# Side-chain changes in a minibinder against eIF4E

The binder covered a largely helical surface of eukaryotic initiation factor 4E (eIF4E) from Stramenopiles, where aromatic and aliphatic side chains formed a patch bordered by charged residues and loops.

Target sequence: MAEIKQVTTPVPGQQEQQDAEHPLQTGWCIWYDKKLPKKIDVGTYQSNLQKIAAFSTVEDFWRHYIHIKRPSQLNRDVNLYLFRDRPNCAPMWEAFPNGGCWILKIKKKANVLGKMWQDLVFAAVGEAFEELDVVGIAMAIRSKEDMISVWNADNSNEETRFKIGEKLKEILMLDANTLIEYKFHANSIKDMSTFRNAKPYVFAAATPGN

Starting binder, 67 residues: EETPSERLKRIFGKYVFYDNLDEIRAFVQKKYGENKKIDELTEEEFEVVAVQVFVLIDEAKRKGLLQ

Folding the sequences together gives this model.
Amino acid sequence: MAEIKQVTTPVPGQQEQQDAEHPLQTGWCIWYDKKLPKKIDVGTYQSNLQKIAAFSTVEDFWRHYIHIKRPSQLNRDVNLYLFRDRPNCAPMWEAFPNGGCWILKIKKKANVLGKMWQDLVFAAVGEAFEELDVVGIAMAIRSKEDMISVWNADNSNEETRFKIGEKLKEILMLDANTLIEYKFHANSIKDMSTFRNAKPYVFAAATPGN
Amino acid sequence: EETPSERLKRIFGKYVFYDNLDEIRAFVQKKYGENKKIDELTEEEFEVVAVQVFVLIDEAKRKGLLQ
Repeated sequence: MAEIKQVTTPVPGQQEQQDAEHPLQTGWCIWYDKKLPKKIDVGTYQSNLQKIAAFSTVEDFWRHYIHIKRPSQLNRDVNLYLFRDRPNCAPMWEAFPNGGCWILKIKKKANVLGKMWQDLVFAAVGEAFEELDVVGIAMAIRSKEDMISVWNADNSNEETRFKIGEKLKEILMLDANTLIEYKFHANSIKDMSTFRNAKPYVFAAATPGN
Repeated sequence: EETPSERLKRIFGKYVFYDNLDEIRAFVQKKYGENKKIDELTEEEFEVVAVQVFVLIDEAKRKGLLQ
């Protein structure tokens, strides 16, 4: 008879005042928008983005994060973004004209997006990519499938690009047969889509085919 | 089938987790009771512990223990 039920308080939701807060490597901002009607000009879609949080310490991150609805509680056609807090660093293709993003498409299944997003948020804030060229992460809730993406600023270094993709597969525990796709922002601006016409890669091979 | 401790290692990498395992365990016990184990964390408790890992990383860097 060794069982004593430990009564734990629910989530300690309030961040107390701290004498010394713990700085993150960089600050981060959380952004939100909704997919808008097709009359939206690509060059002006930033006007529909809302910066809903900014933080640069662990404590401030937690203070904001506990109030963010989980993906399962968000409506369709919502985008959520976590981007570094730097000048000209916003979730827009034009902010990173030589950049791109890795894209994972996720079939609609209960709780899959939410766990992947949470793990990716913690990994990003904790610098698990070990690469400051990673400028942000995004998720998109859509009717047919959901999407997660990792944005980097400079797509010209193929080695760095593939390192980021390999780390993404590791962080999300993707099996070897799962495809992730990379799309240059220049191509997204041209076809007005982040997710259409991305190039698929399977990292089991040493070099992807062209 | 992935345990909470395996999940922490996957998210935060081996460099951090190797050096902070005992401190993470001590935090869990202090926060949730002496018999609470990392692999018994609920989803909400996991989030709290994950945030504590960020604190431990910063403290280890300040002490020169983490490179």

At the start, binder helix 3 lay across target V58, F61, W62, F122 and V125 and reached the target's loop residue H22. Binder helix 1 met the target around Q118, D119 and I171.

All structures here were predicted, and every effect on binding was judged from a computer model's assessment of the interface, with nothing measured. Each mutant was made from, and compared with, the best design up to that point, called the incumbent.

1. R62K, in binder helix 3, ranked level with the starting design, which remained the incumbent. The arginine had only grazed target E21, H22 and P23, and the lysine grazed H22. Trading one long, positive side chain for another at the rim probably altered little.

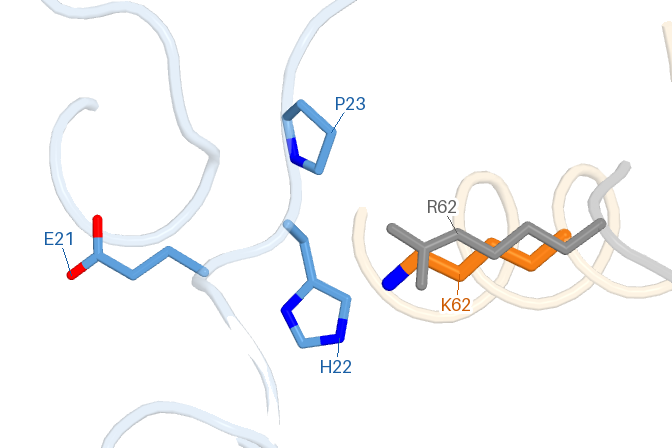
R62K beside target E21, H22 and P23, with the old side chain in gray, the new one in orange and target residues in blue. Throughout, dashed lines are the polar contacts of just the one model drawn; the description keeps to bonds found in a majority of the models.

2. F54I, in helix 3, ranked far higher and became the incumbent. The phenylalanine had rested against target V58, F61, F122, V125 and G126, and the isoleucine kept V58, V125 and G126. Elsewhere, binder F12 now met target F122, and binder E59 settled against target H22. The smaller, branched side chain may have let the surrounding binder seat better while still covering this hydrophobic patch.

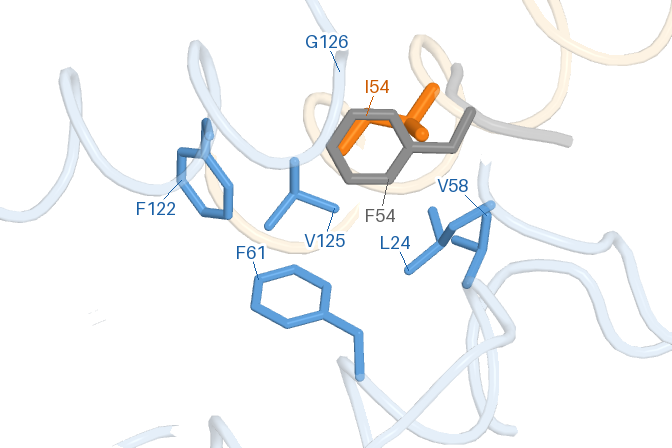
F54I among target L24, V58, F61, F122, V125 and G126.

3. K31N, in helix 2, ranked higher and was carried forward. The lysine had made no lasting contact, whereas the asparagine lay against P10 in the target's N-terminal loop. Binder Y32 and V48 also reached P10, and binder V51 gained target F122. Removing a long, charged side chain may have eased the approach of this uncharged stretch of loop.

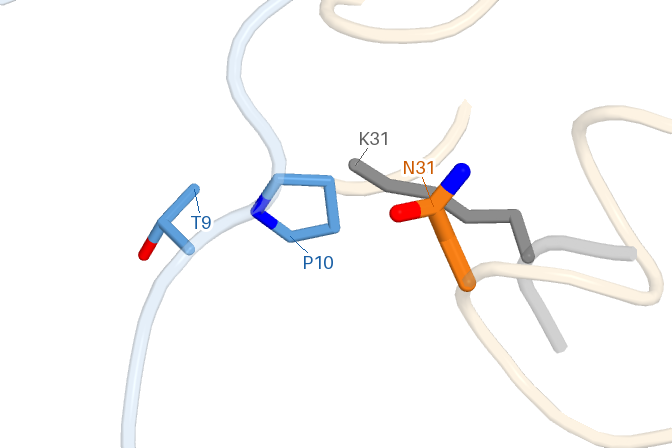
K31N near target T9 and P10.

4. With D58M, in helix 3, the design ranked higher, giving an incumbent that carried K31N/F54I/D58M. The aspartate had merely brushed target H22 and P23. Methionine nestled against target L24 and G126, and binder I54 picked up target F122. A flexible, nonpolar side chain plausibly suited this edge of the hydrophobic patch better than a short carboxylate, which is costly to remove from water.

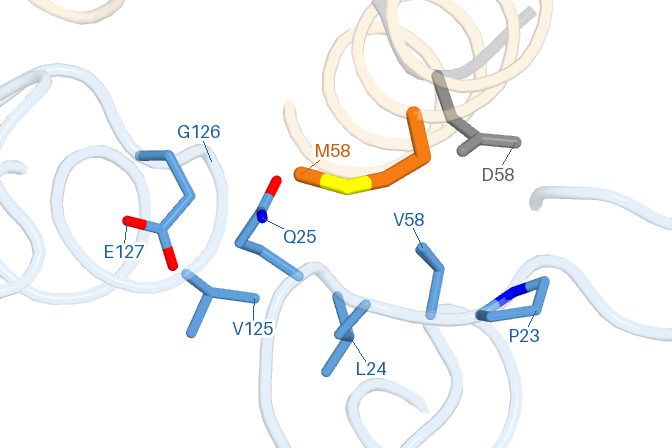
D58M with target P23, L24, Q25, V58, V125, G126 and E127.

5. E1S left the ranking essentially unchanged and was not kept. Neither glutamate nor serine held a contact with the target from the binder's first position, so the charge there seemed to matter little.

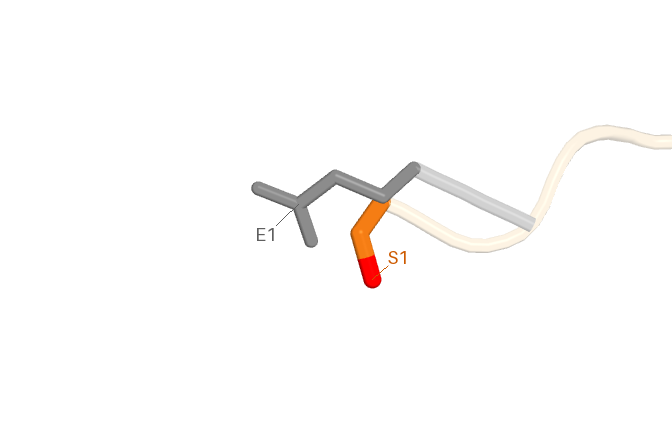
E1S, with no target residue near enough to be drawn.

6. E34Y, in the loop after binder helix 2, ranked alongside the incumbent, which stayed in place. The tyrosine, like the glutamate, found no regular partner on the target, and its ring apparently had no surface to cover.

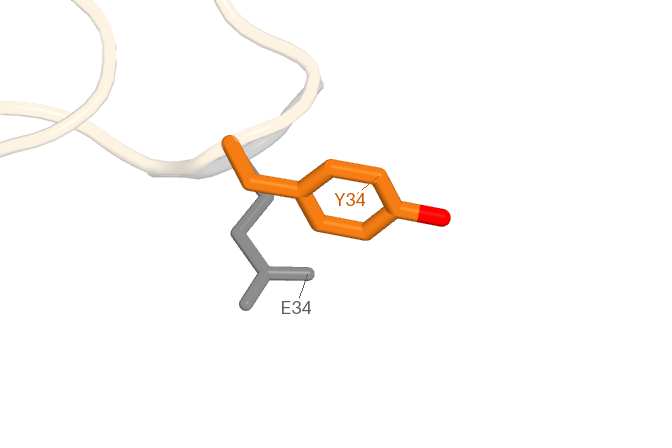
E34Y, with no target residue within drawing range.

7. F12Y, in helix 1, made no real difference to the rank, and phenylalanine stayed. Both rings leaned on target F122. The mutant also gained a hydrogen bond from binder E47 to target Y65, a reminder that an added contact in a model need not improve predicted binding.

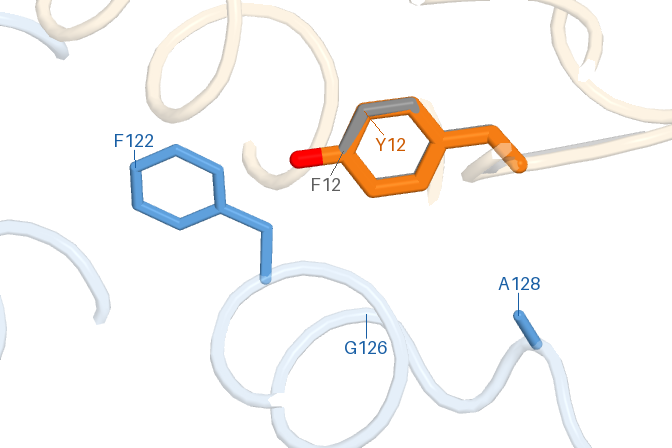
F12Y beside target F122, G126 and A128.

8. The helix 2 mutant F27Y ranked about the same as the incumbent and was set aside. Phenylalanine had skimmed target P12, and tyrosine skimmed P10, V11 and P12. These contacts were probably too glancing for the added hydroxyl to count.

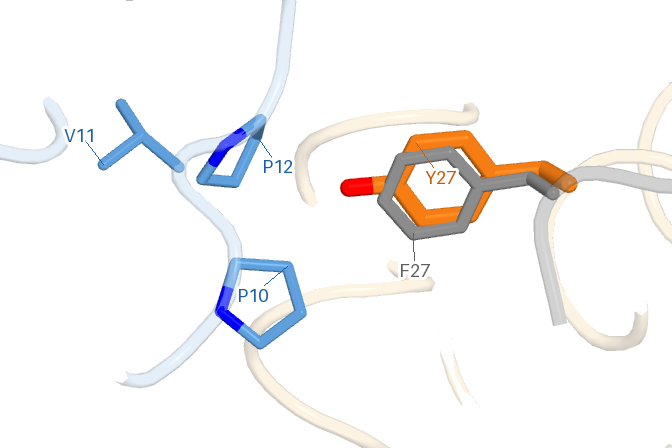
F27Y near target P10, V11 and P12.

9. R10E, in helix 1, ranked far lower and was rejected. Although close to the like charge of target K115, the arginine had formed a salt bridge with target D119, donated a hydrogen bond to the backbone of target I171, and lain against I171 and M173. Glutamate held no stable contact, and binder R7 and E47 both lost their hydrogen bonds to target Q118. A carboxylate could not replace arginine as a donor and was probably repelled by D119, which may have unsettled the neighbouring interactions too.

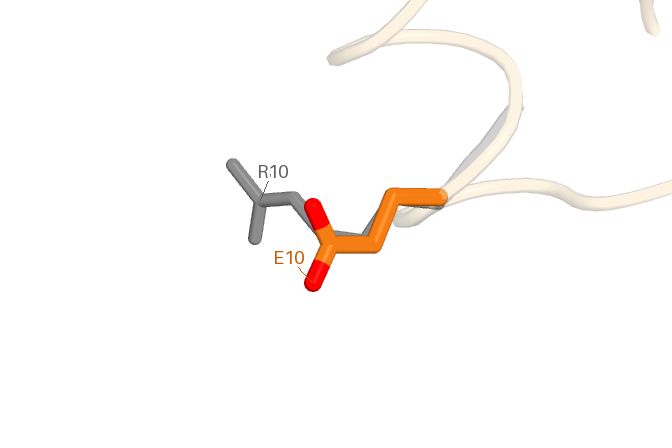
R10E, with the old binder laid onto the new pose and no target residue close enough to be drawn.

10. V48I, in helix 3, ranked on a par with the incumbent, so valine was retained. Either residue sat against target P10, P12 and W62. The site appeared to accept a slightly larger branched side chain without rewarding it.

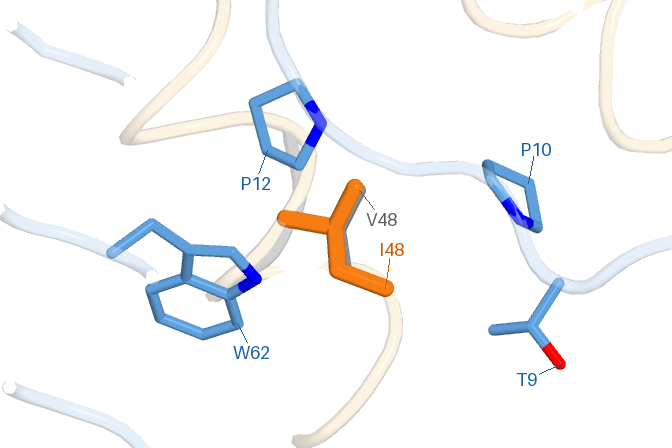
V48I among target T9, P10, P12 and W62.

11. The rank held steady with E59T, in helix 3, and the change was not adopted. Glutamate had pressed against target H22 and hydrogen-bonded to it, while the shorter threonine scarcely reached it. That bond seemed dispensable, perhaps because water competes well for polar groups at the rim of an interface.

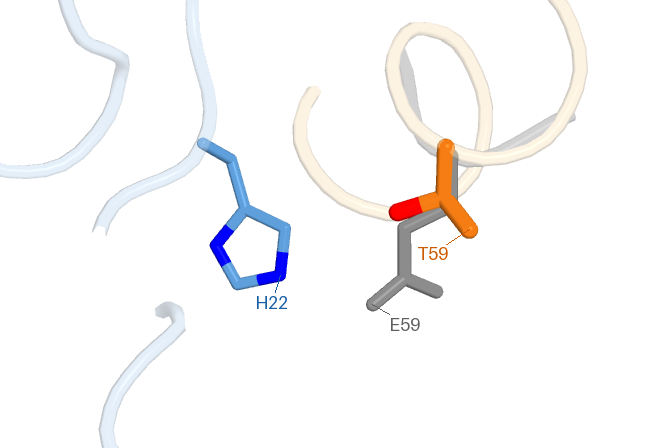
E59T beside target H22.

12. Q52A, also in helix 3, ranked neither clearly higher nor lower, and the incumbent stood. Alanine gave up the glutamine's hydrogen bond to the backbone of target G13 and made no lasting contact in its place. Binder N31, Y32 and V48 also lost their packing against target P10, suggesting that a close hold on this loop contributed little to predicted binding.

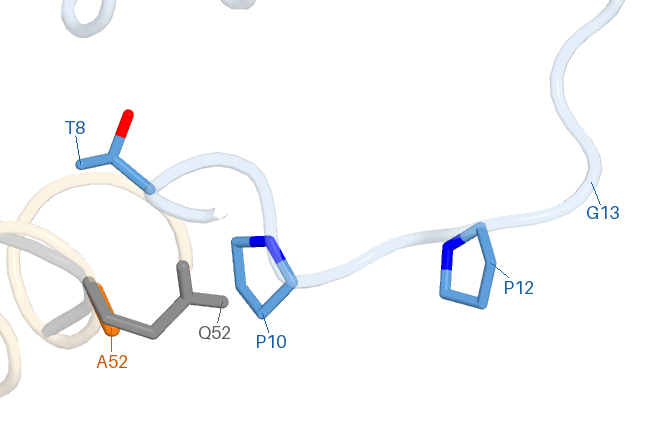
Q52A with target T8, P10, P12 and G13.

13. G33W, in the loop after helix 2, roughly tied with the incumbent and was not carried on. Neither glycine nor tryptophan engaged the target consistently, so even this large gain in bulk apparently added nothing to the interface.

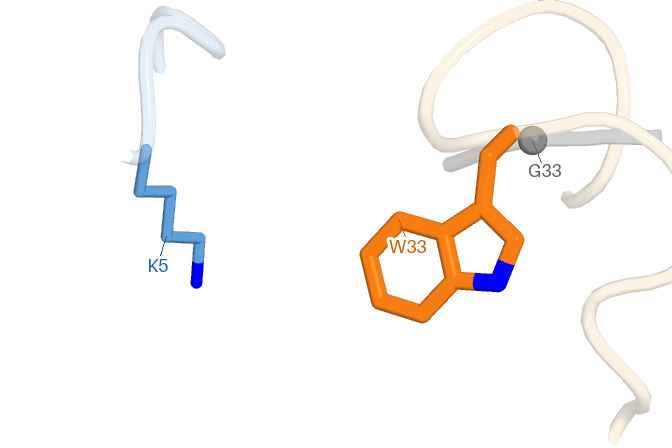
G33W with target K5.

14. N31Y, in helix 2, ranked much like the incumbent, which kept its asparagine. Tyrosine lay against target P10 as asparagine had, although binder Y32 and V48 lost that proline and binder V51 lost target F61. The ring may have made up for those contacts, or they may have been worth little.

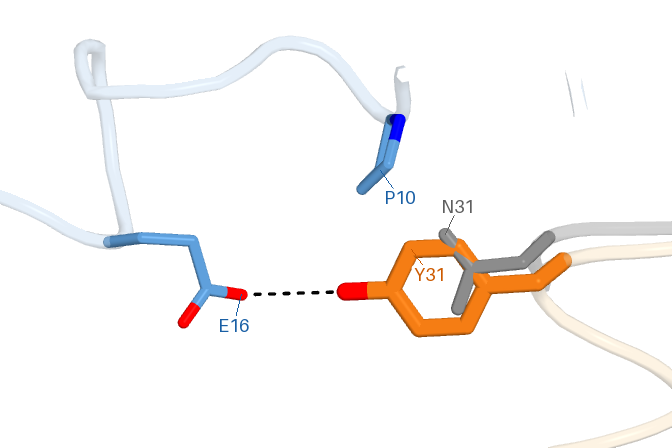
N31Y near target P10 and E16.

15. N31H also left the rank about where it was, and asparagine remained. Histidine only brushed target P10, and binder V48 lost its contact there. Asparagine, tyrosine and histidine ranked alike despite their different sizes and contacts, so the earlier gain at this position more likely came from removing lysine than from a particular fit to P10.

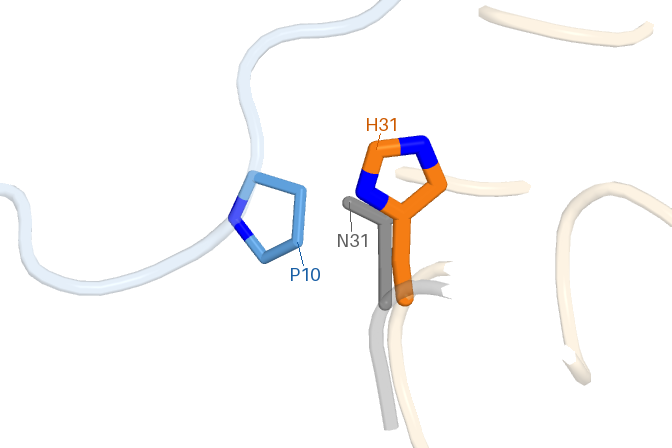
N31H beside target P10.

The best design overall was K31N/F54I/D58M, which ranked far higher than the start and had a confidently predicted interface.

Final sequence: EETPSERLKRIFGKYVFYDNLDEIRAFVQKNYGENKKIDELTEEEFEVVAVQVIVLIMEAKRKGLLQ

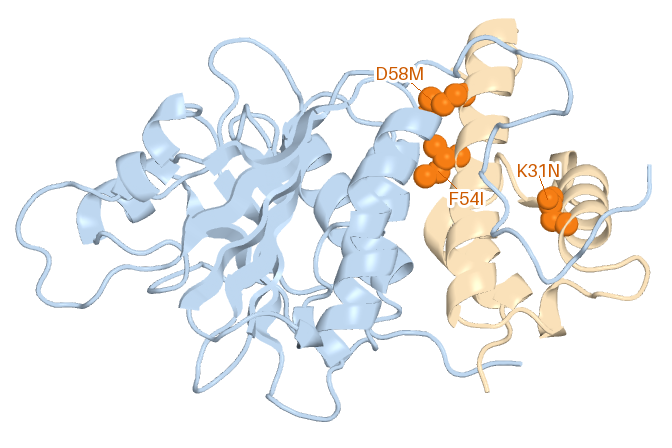
The final complex, with the target in pale blue, the binder in pale orange and the side chains changed by K31N/F54I/D58M as orange spheres.

For this target, the predictions favored a nonpolar face on binder helix 3 with side chains sized to their sites. At position 54, compact, branched isoleucine suited the patch around target V58, V125 and G126 far better than phenylalanine. At position 58, methionine reaching target L24 and G126 was preferred to aspartate. Binder I11, F12, V48, A50, V51 and V55 completed the modelled cover over target V58, W62 and F122, though of these only positions 12 and 48 were varied, both conservatively.

Beside that patch, the predictions favored arginine at binder position 10, paired with target D119 and the backbone of I171. Binder R7 and E47 formed salt bridges with target D119 and R70, respectively, and both hydrogen-bonded to target Q118, but neither was tested directly. Binder position 31 accepted any of the largely neutral residues tried.

The binder residues to avoid, by these predictions, were glutamate at 10, phenylalanine at 54, aspartate at 58 and lysine at 31. The changes tried in the binder's loops and at peripheral positions 27, 52, 59 and 62 offered no clear gain or loss in expected binding.